Q: How does the starting antibody Fv sit on its target, a pyrophosphorylase from Frankiaceae?

Target: MRTVTTPAAMQAAARMGQLLPGLQTTAMNLINHGNTLADPRNWEGPKAQIFRGQIWPEVQHALTDLHSNLTELARGITEINRRTAAAGS

Starting design: VH: QVQLQQSGPRLVRPSQTLSLTCAISGDVFSLLFLIRSWIRQSPSRGLEWLGRTYYNSKWYDDYAVSVKSRITVNPDTSRNQFTLQLNSVTPEDTALYYCARGNGFEYRRIRFFDYWGQGTLVTVSS VL: QSALTQPASVSGSPGQSITISCTGTSSDIGGNNSVSWYQQHPDKAPKVLLYEVKYRRSGVSSRFSGSKSGNTASLTISGLQAEDQADYHCSSLDSSYRVVFGGGTKLTVL

The predicted pose of the binder on its target:
Amino acid sequence: MRTVTTPAAMQAAARMGQLLPGLQTTAMNLINHGNTLADPRNWEGPKAQIFRGQIWPEVQHALTDLHSNLTELARGITEINRRTAAAGS
Amino acid sequence: QVQLQQSGPRLVRPSQTLSLTCAISGDVFSLLFLIRSWIRQSPSRGLEWLGRTYYNSKWYDDYAVSVKSRITVNPDTSRNQFTLQLNSVTPEDTALYYCARGNGFEYRRIRFFDYWGQGTLVTVSS
Amino acid sequence: QSALTQPASVSGSPGQSITISCTGTSSDIGGNNSVSWYQQHPDKAPKVLLYEVKYRRSGVSSRFSGSKSGNTASLTISGLQAEDQADYHCSSLDSSYRVVFGGGTKLTVL
């Protein structure tokens, strides 16, 4: 019904928004390196087969779910910032 | 949540160019590589992927063999949109057209389409 | 016509399990694990259920499962419910990483 936003909440939303680009960059770097390890032209053997057959796919699945959740978080942060700017608080 | 909103004419005459626009909203963050695509659906052919575009230091595109001589998919970064142009249409191009966002761990390997536009039924008829 | 072959229709009663097949070649289904399944209700856009053969999208019921053997991928729906009545489409990548779809399967819940 009524919206109450404290200075602490506004600062937290702003700081979370500042962290997301760095998280995106780190995730994409991790993905690129994982793709390199999953390529049998770069790494082959019993442990490499476990990595590309089991470990890497499960990490990809987890990243897929995280992507969905962080997309919703980013939308929420954007909405808080829009309401705060409009209200002048 | 991410939304794809389509616009464009619903009736196109044979030999003309079909042109559709897809506007993306709510897409403020991604951990995955995103690929913009057009897909169409007809009773006789089902779902048919038409092509994609993506940015990796420059814009790339790739098209289905069946349409690649007639199709262009163009990004419009300033409006967060992308367009479909299909030249020299015939009644065989009558279909429900969707824009869709694909994702993956690299740009060339789309894993699935997580968001779809509402669909635009385009009729090609004299 | 369609690059991947699906049965045109499948039916089942509430509570039953059903399986929808999707058969391609060694160049697509048999050559990679980029297999996805979509549910499409009337007048709606497709919605992804599974990707990479067997992984469910967040929010998709565990009643939906996927597998692949050779050139054939399968979608299994257990505990069939009335709302499962829809069209189901499979998708994969060909050897040039272009997206290919099956012809679709109409599931009727009796």

A: It lies against a helical surface. The structures and binding outcomes here are all computed predictions, not measurements. Numbering is sequential along each chain; binder residues carry VH or VL, and all others are the target's.

CDR-H1 lays hydrophobic side chains over a patch that includes L20, A27, H67, L70 and A74. CDR-H3 covers I31, Q60, L63 and T64, while VL forms hydrogen bonds with E58, H61 and S68. This design is the initial baseline.

Q: Which way does affinity move with VH R101->S/VL R57->H?

A: Sharply downward, in the prediction. VH R101 in CDR-H3 only grazes H67, while VL R57 in CDR-L2 hydrogen-bonds to S68. Shorter side chains may fall out of reach, but the variant has no reliable pose to show this.

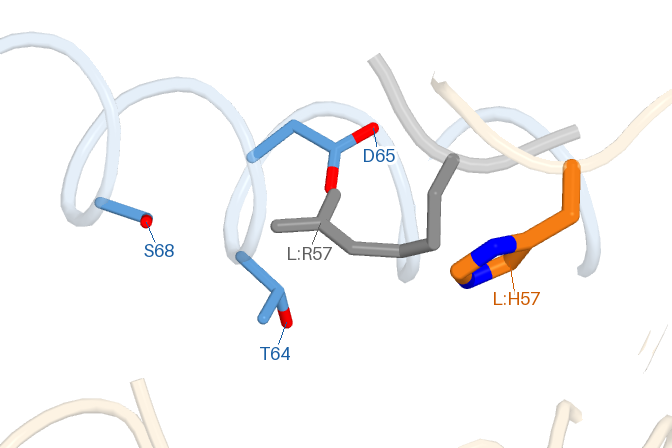
VL R57->H beside target T64, D65 and S68, with the old side chain gray, the new one orange and target residues blue. The close-ups each come from a single predicted structure, whose polar contacts are dashed; the text goes by what most predictions agree on, which may be fewer bonds.

Q: Relative to the baseline, would VH F105->V/VL Y51->P be expected to raise or lower binding?

A: Lower it greatly, most likely. VH F105 rests against I31, Q60 and L63, its backbone bonding to N35. The framework residue VL Y51 bonds to H61 and leans on T64. Removing both rings plausibly hollows out the interface, though the new contacts are uncertain.

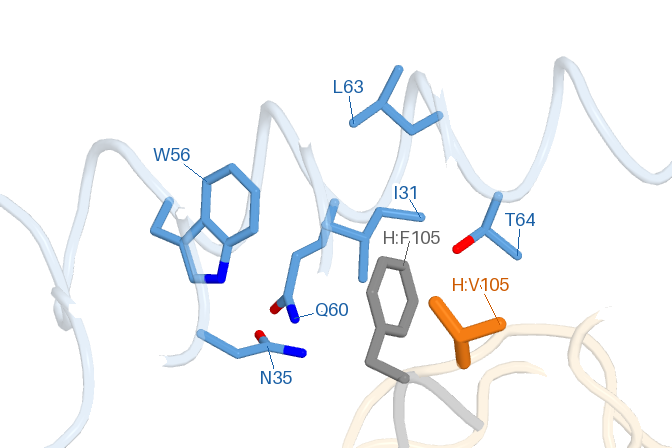
VH F105->V among target I31, N35, Q60 and L63.

Q: Would VL R56->S/VL S58->Y tighten or loosen the grip?

A: Loosen it considerably, as modelled. In CDR-L2, VL R56 just brushes H61, and VL S58 brushes D65. The variant has no dependable placement, and such faint contacts do not explain the loss.

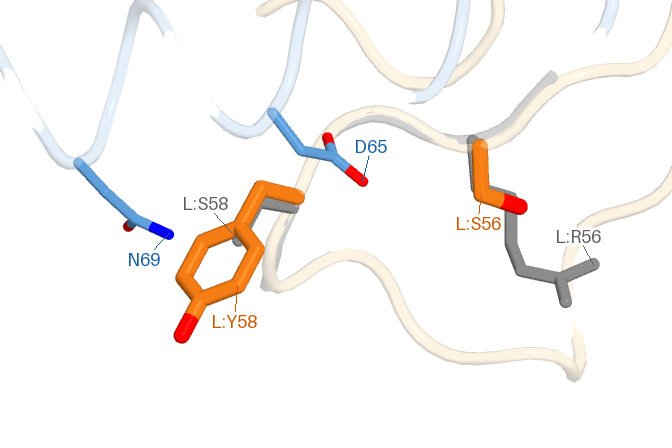
VL R56->S/VL S58->Y overlaid on the baseline pose, near target D65 and N69.

Q: Does VH D114->S/VL Y51->Q weaken binding?

A: Yes, predicted binding falls steeply, with no clear pose. VH D114 in CDR-H3 hardly reaches H67. Glutamine could still hydrogen-bond but lacks the ring that VL Y51 sets against T64. Either mutation could be responsible.

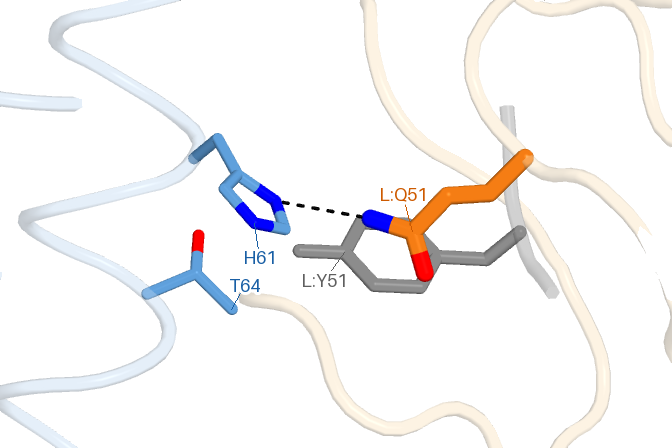
VL Y51->Q beside target H61 and T64.

Q: In short, what is the expected effect of VH N103->I?

A: It is expected to enhance binding. The CDR-H3 asparagine has no persistent target contact, whereas isoleucine lightly touches T64 and H67. A nonpolar side chain may suit the edge of this patch better, even though VH L31 loses its packing against L23. This variant becomes the baseline.

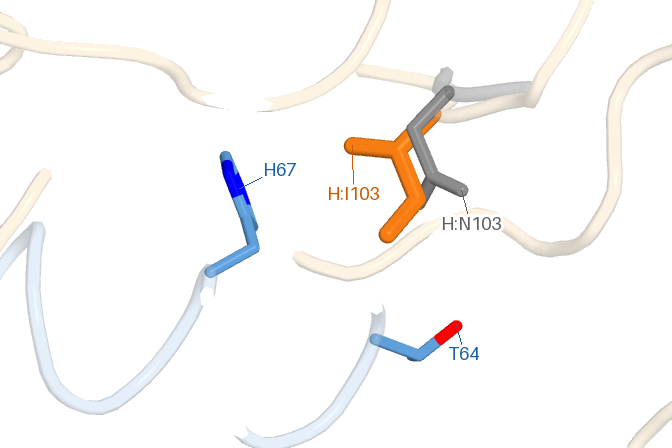
VH N103->I beside target T64 and H67.

Q: Where does affinity go with VH S30->G/VH I110->S?

A: Far downward, by prediction. Glycine keeps the backbone bond from VH S30 to Q24, neither residue at VH 110 steadily touches the target, and VH L32 gains packing against T64. The contacts do not explain the drop; looser loops are one possibility.

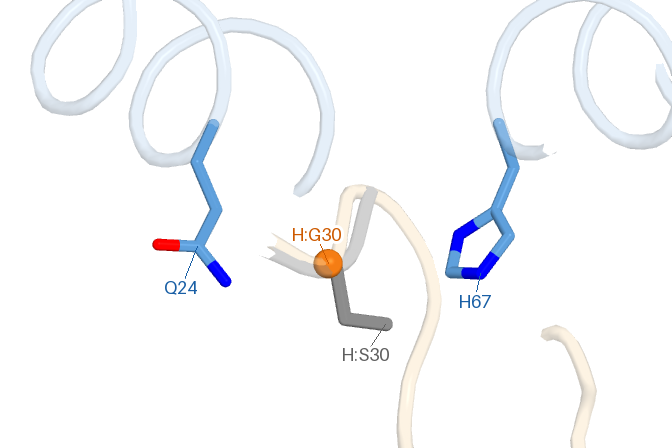
VH S30->G beside target Q24 and H67.

Q: Would VH F105->L/VH R111->Y raise or lower binding against the baseline?

A: It is predicted to lower it substantially. Leucine offers less surface than VH F105 to I31, Q60 and L63, and tyrosine may not reproduce the hydrogen bond from VH R111 to T64. No trustworthy pose emerges, and the effects of these CDR-H3 mutations cannot be separated here.

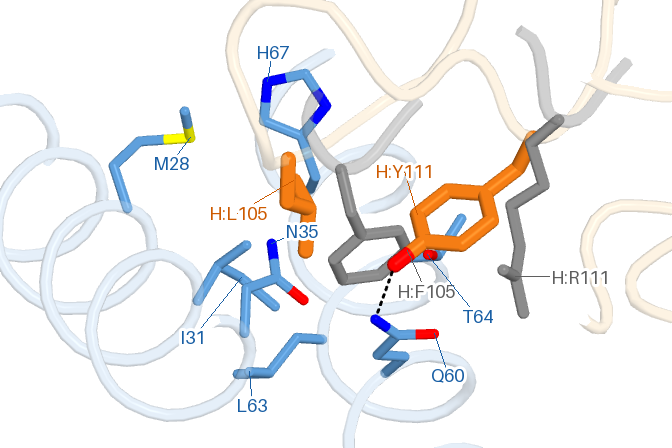
VH F105->L/VH R111->Y near target I31, N35, Q60, L63 and T64.

Q: Is the grip tighter or looser with VH L31->A/VH L32->D?

A: Much looser in the model, with no settled pose. VH L31 nestles against A27, L66, H67 and L70, and VH L32 also meets H67. Shrinking one leucine and replacing the other with a charge probably suits this largely nonpolar patch poorly.

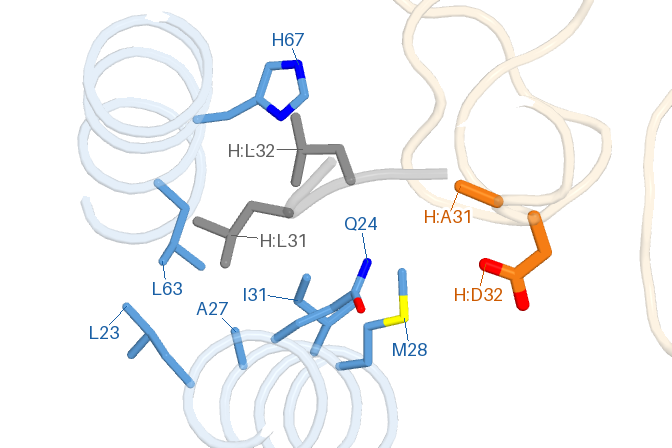
VH L31->A/VH L32->D overlaid on the baseline pose, near target A27, I31, L63 and H67.

Q: Does VH R111->Y/VL Y51->F weaken binding?

A: Yes, severely, according to the prediction. Phenylalanine lacks the hydroxyl that VL Y51 offers H61, and the arginine that bonds to T64 is gone too. Lost polar contacts are a reasonable inference, but the variant's placement is uncertain.

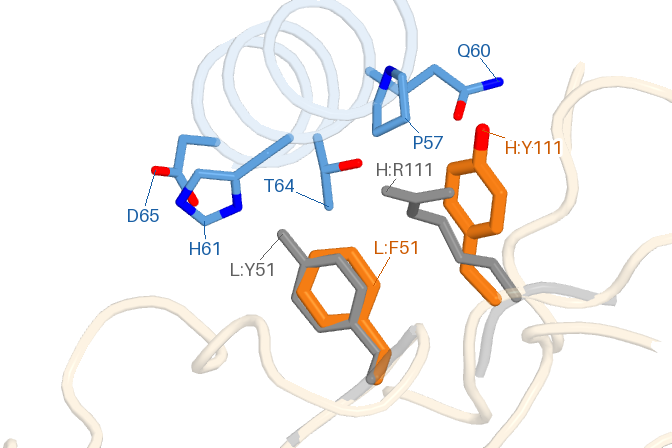
VH R111->Y/VL Y51->F overlaid on the baseline pose, near target Q60, H61 and T64.

Q: What effect is expected from VH R111->Y alone?

A: It is expected to diminish binding greatly, leaving no convincing pose. A rigid, neutral ring apparently cannot replace the flexible, charged arginine at T64. This mutation could account for the losses in both pairs containing it, so the cost of its partners stays unknown.

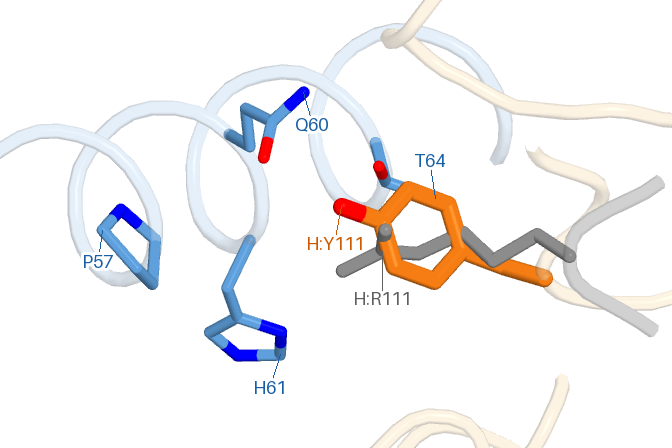
VH R111->Y near target P57, Q60, H61 and T64.

Q: In which direction does VH S30->N/VH L31->F move affinity?

A: Upward, as computed. VH N30 keeps the backbone bond to Q24 and adds a hydrogen bond to H67. VH F31 still meets A27 and H67, but trades the leucine's L66 and L70 packing and backbone bond to H67 for packing against Q24, I31 and L63. Elsewhere, VH R111 gains a bond to Q60, and VH F33 comes away from M28.

The amide's longer reach and the ring's broader surface may both help, though neither is isolated. Both join VH I103 in the baseline.

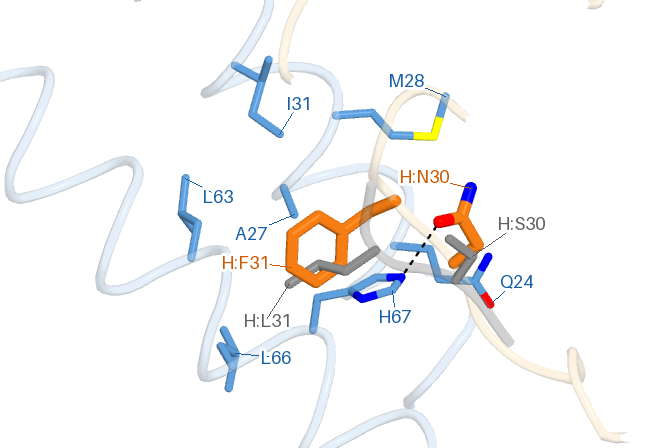
VH S30->N/VH L31->F among target Q24, A27, I31, L63 and H67.

Q: Compared with that baseline, should VH F29->V/VL S58->Y raise or lower binding?

A: Lower it by a wide margin, the model predicts. VH F29 spans L20, Q24, L70, T71 and A74, probably too much for valine to cover. Tyrosine at VL 58 might also crowd D65, but there is no firm pose to support either idea.

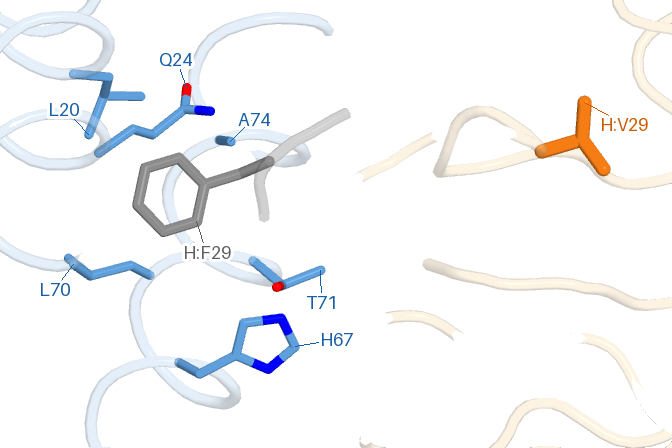
VH F29->V overlaid on the baseline pose, near target L20, Q24, L70, T71 and A74.

Q: Would VH L32->S/VL S58->N tighten or loosen the hold?

A: Loosen it markedly, in the prediction. Small, polar serine would likely give up the packing of VH L32 against H67, while asparagine alters a marginal contact with D65. The new contacts and each mutation's share are unresolved.

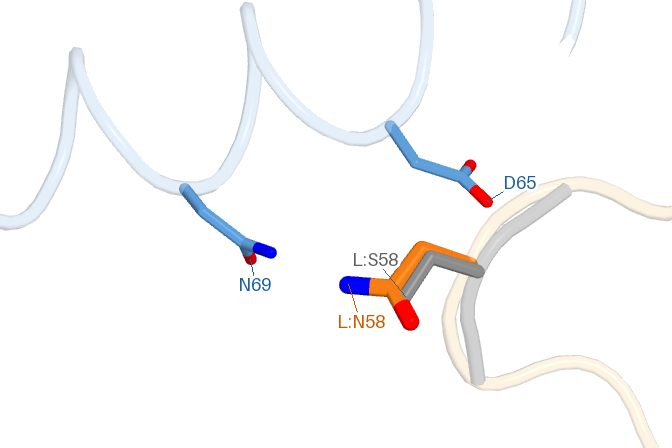
VL S58->N overlaid on the baseline pose, near target D65 and N69.

Q: Is binding weaker with VL Y55->K?

A: Yes, far weaker as modelled, and no clear pose remains. This CDR-L2 tyrosine lies against P57, E58 and H61 and hydrogen-bonds to E58. Lysine could in principle pair with that glutamate, so the loss suggests that the ring and its hydroxyl matter more than an opposite charge.

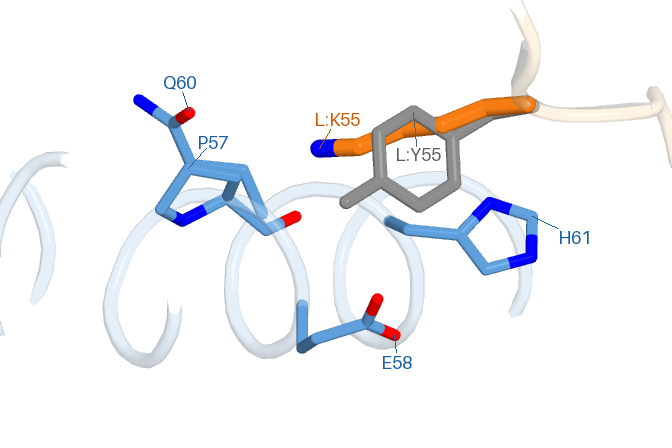
VL Y55->K overlaid on the baseline pose, near target P57, E58 and H61.

Q: Briefly, what should VH F33->I do to binding?

A: It is expected to enhance it. The CDR-H1 phenylalanine now only skims I31 and N32. Isoleucine makes no lasting target contact, and VH F29 loses its packing against A74, so the contacts do not explain the gain. A smaller side chain may let the loop settle better. The baseline takes on this mutation.

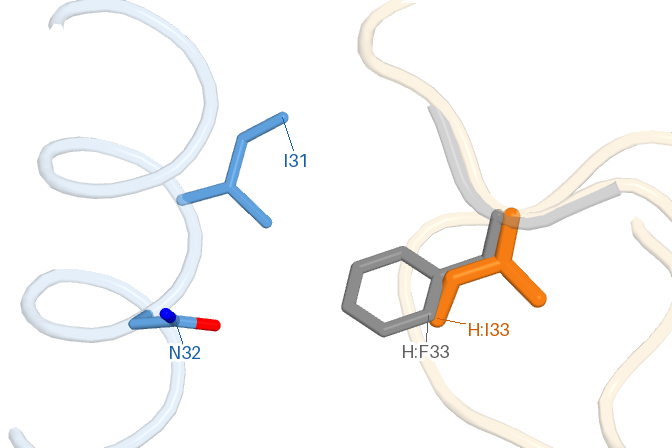
VH F33->I near target I31 and N32.

Q: Which way does affinity shift with VH L32->Y/VH R111->D?

A: Steeply downward, by prediction. Tyrosine may be too bulky where VH L32 meets H67. Aspartate reverses the charge of VH R111 and may be too short to keep its bond to Q60. Without a reliable pose, both remain inferences.

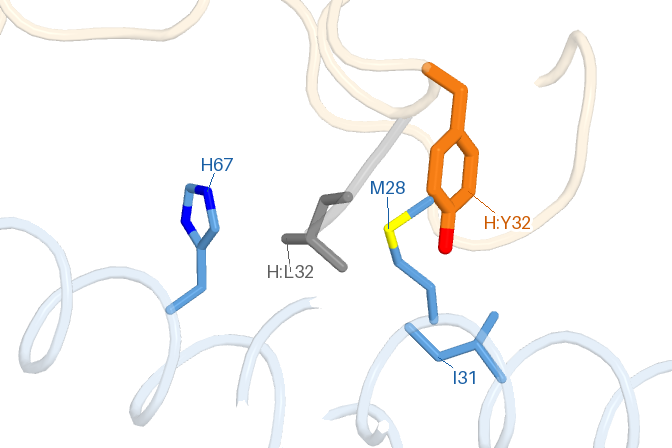
VH L32->Y overlaid on the baseline pose, near target M28, I31 and H67.

Q: Which design ranks best overall?

A: The one carrying VH S30->N/VH L31->F/VH F33->I/VH N103->I. It is predicted to bind far better than the start, with a confidently modelled interface.

Its sequence: VH: QVQLQQSGPRLVRPSQTLSLTCAISGDVFNFLILIRSWIRQSPSRGLEWLGRTYYNSKWYDDYAVSVKSRITVNPDTSRNQFTLQLNSVTPEDTALYYCARGIGFEYRRIRFFDYWGQGTLVTVSS VL: QSALTQPASVSGSPGQSITISCTGTSSDIGGNNSVSWYQQHPDKAPKVLLYEVKYRRSGVSSRFSGSKSGNTASLTISGLQAEDQADYHCSSLDSSYRVVFGGGTKLTVL

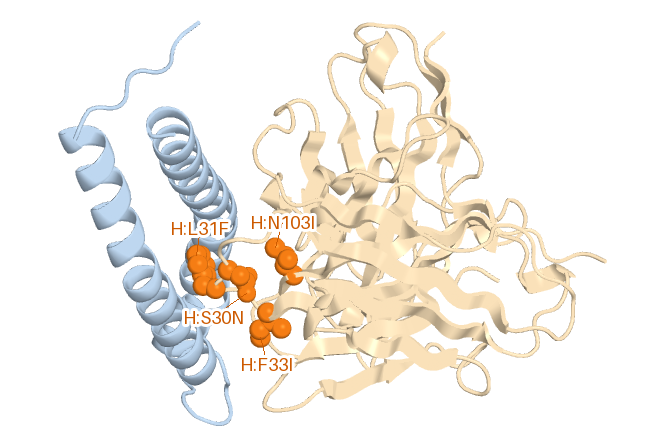
The whole final complex, with the target pale blue, the binder pale orange and side chains that differ from the start as orange spheres.

Q: What does this target want from a binder?

A: The predictions favor large nonpolar side chains against its helices: VH F29 at L20 and L70, VH F31 and VH F105 around I31 and L63, and VH L32 at H67. VH V28 and VH F112 add packing at A74 and T64, respectively. At the margins, isoleucine is favored at VH 33 and VH 103.

They also favor polar groups with enough reach: VH N30 to H67, VH R111 to Q60 and VL R57 to S68. VL Y51 and VL Y55 combine ring packing with hydrogen bonds to H61 and E58, respectively.

The clearest mutations to avoid are VH R111->Y and VL Y55->K, each predicted to be very costly alone. Shrinking the central hydrophobic residues, making them polar, or altering VL Y51 or VL S58 also looks unfavorable, though that evidence comes only from paired mutations.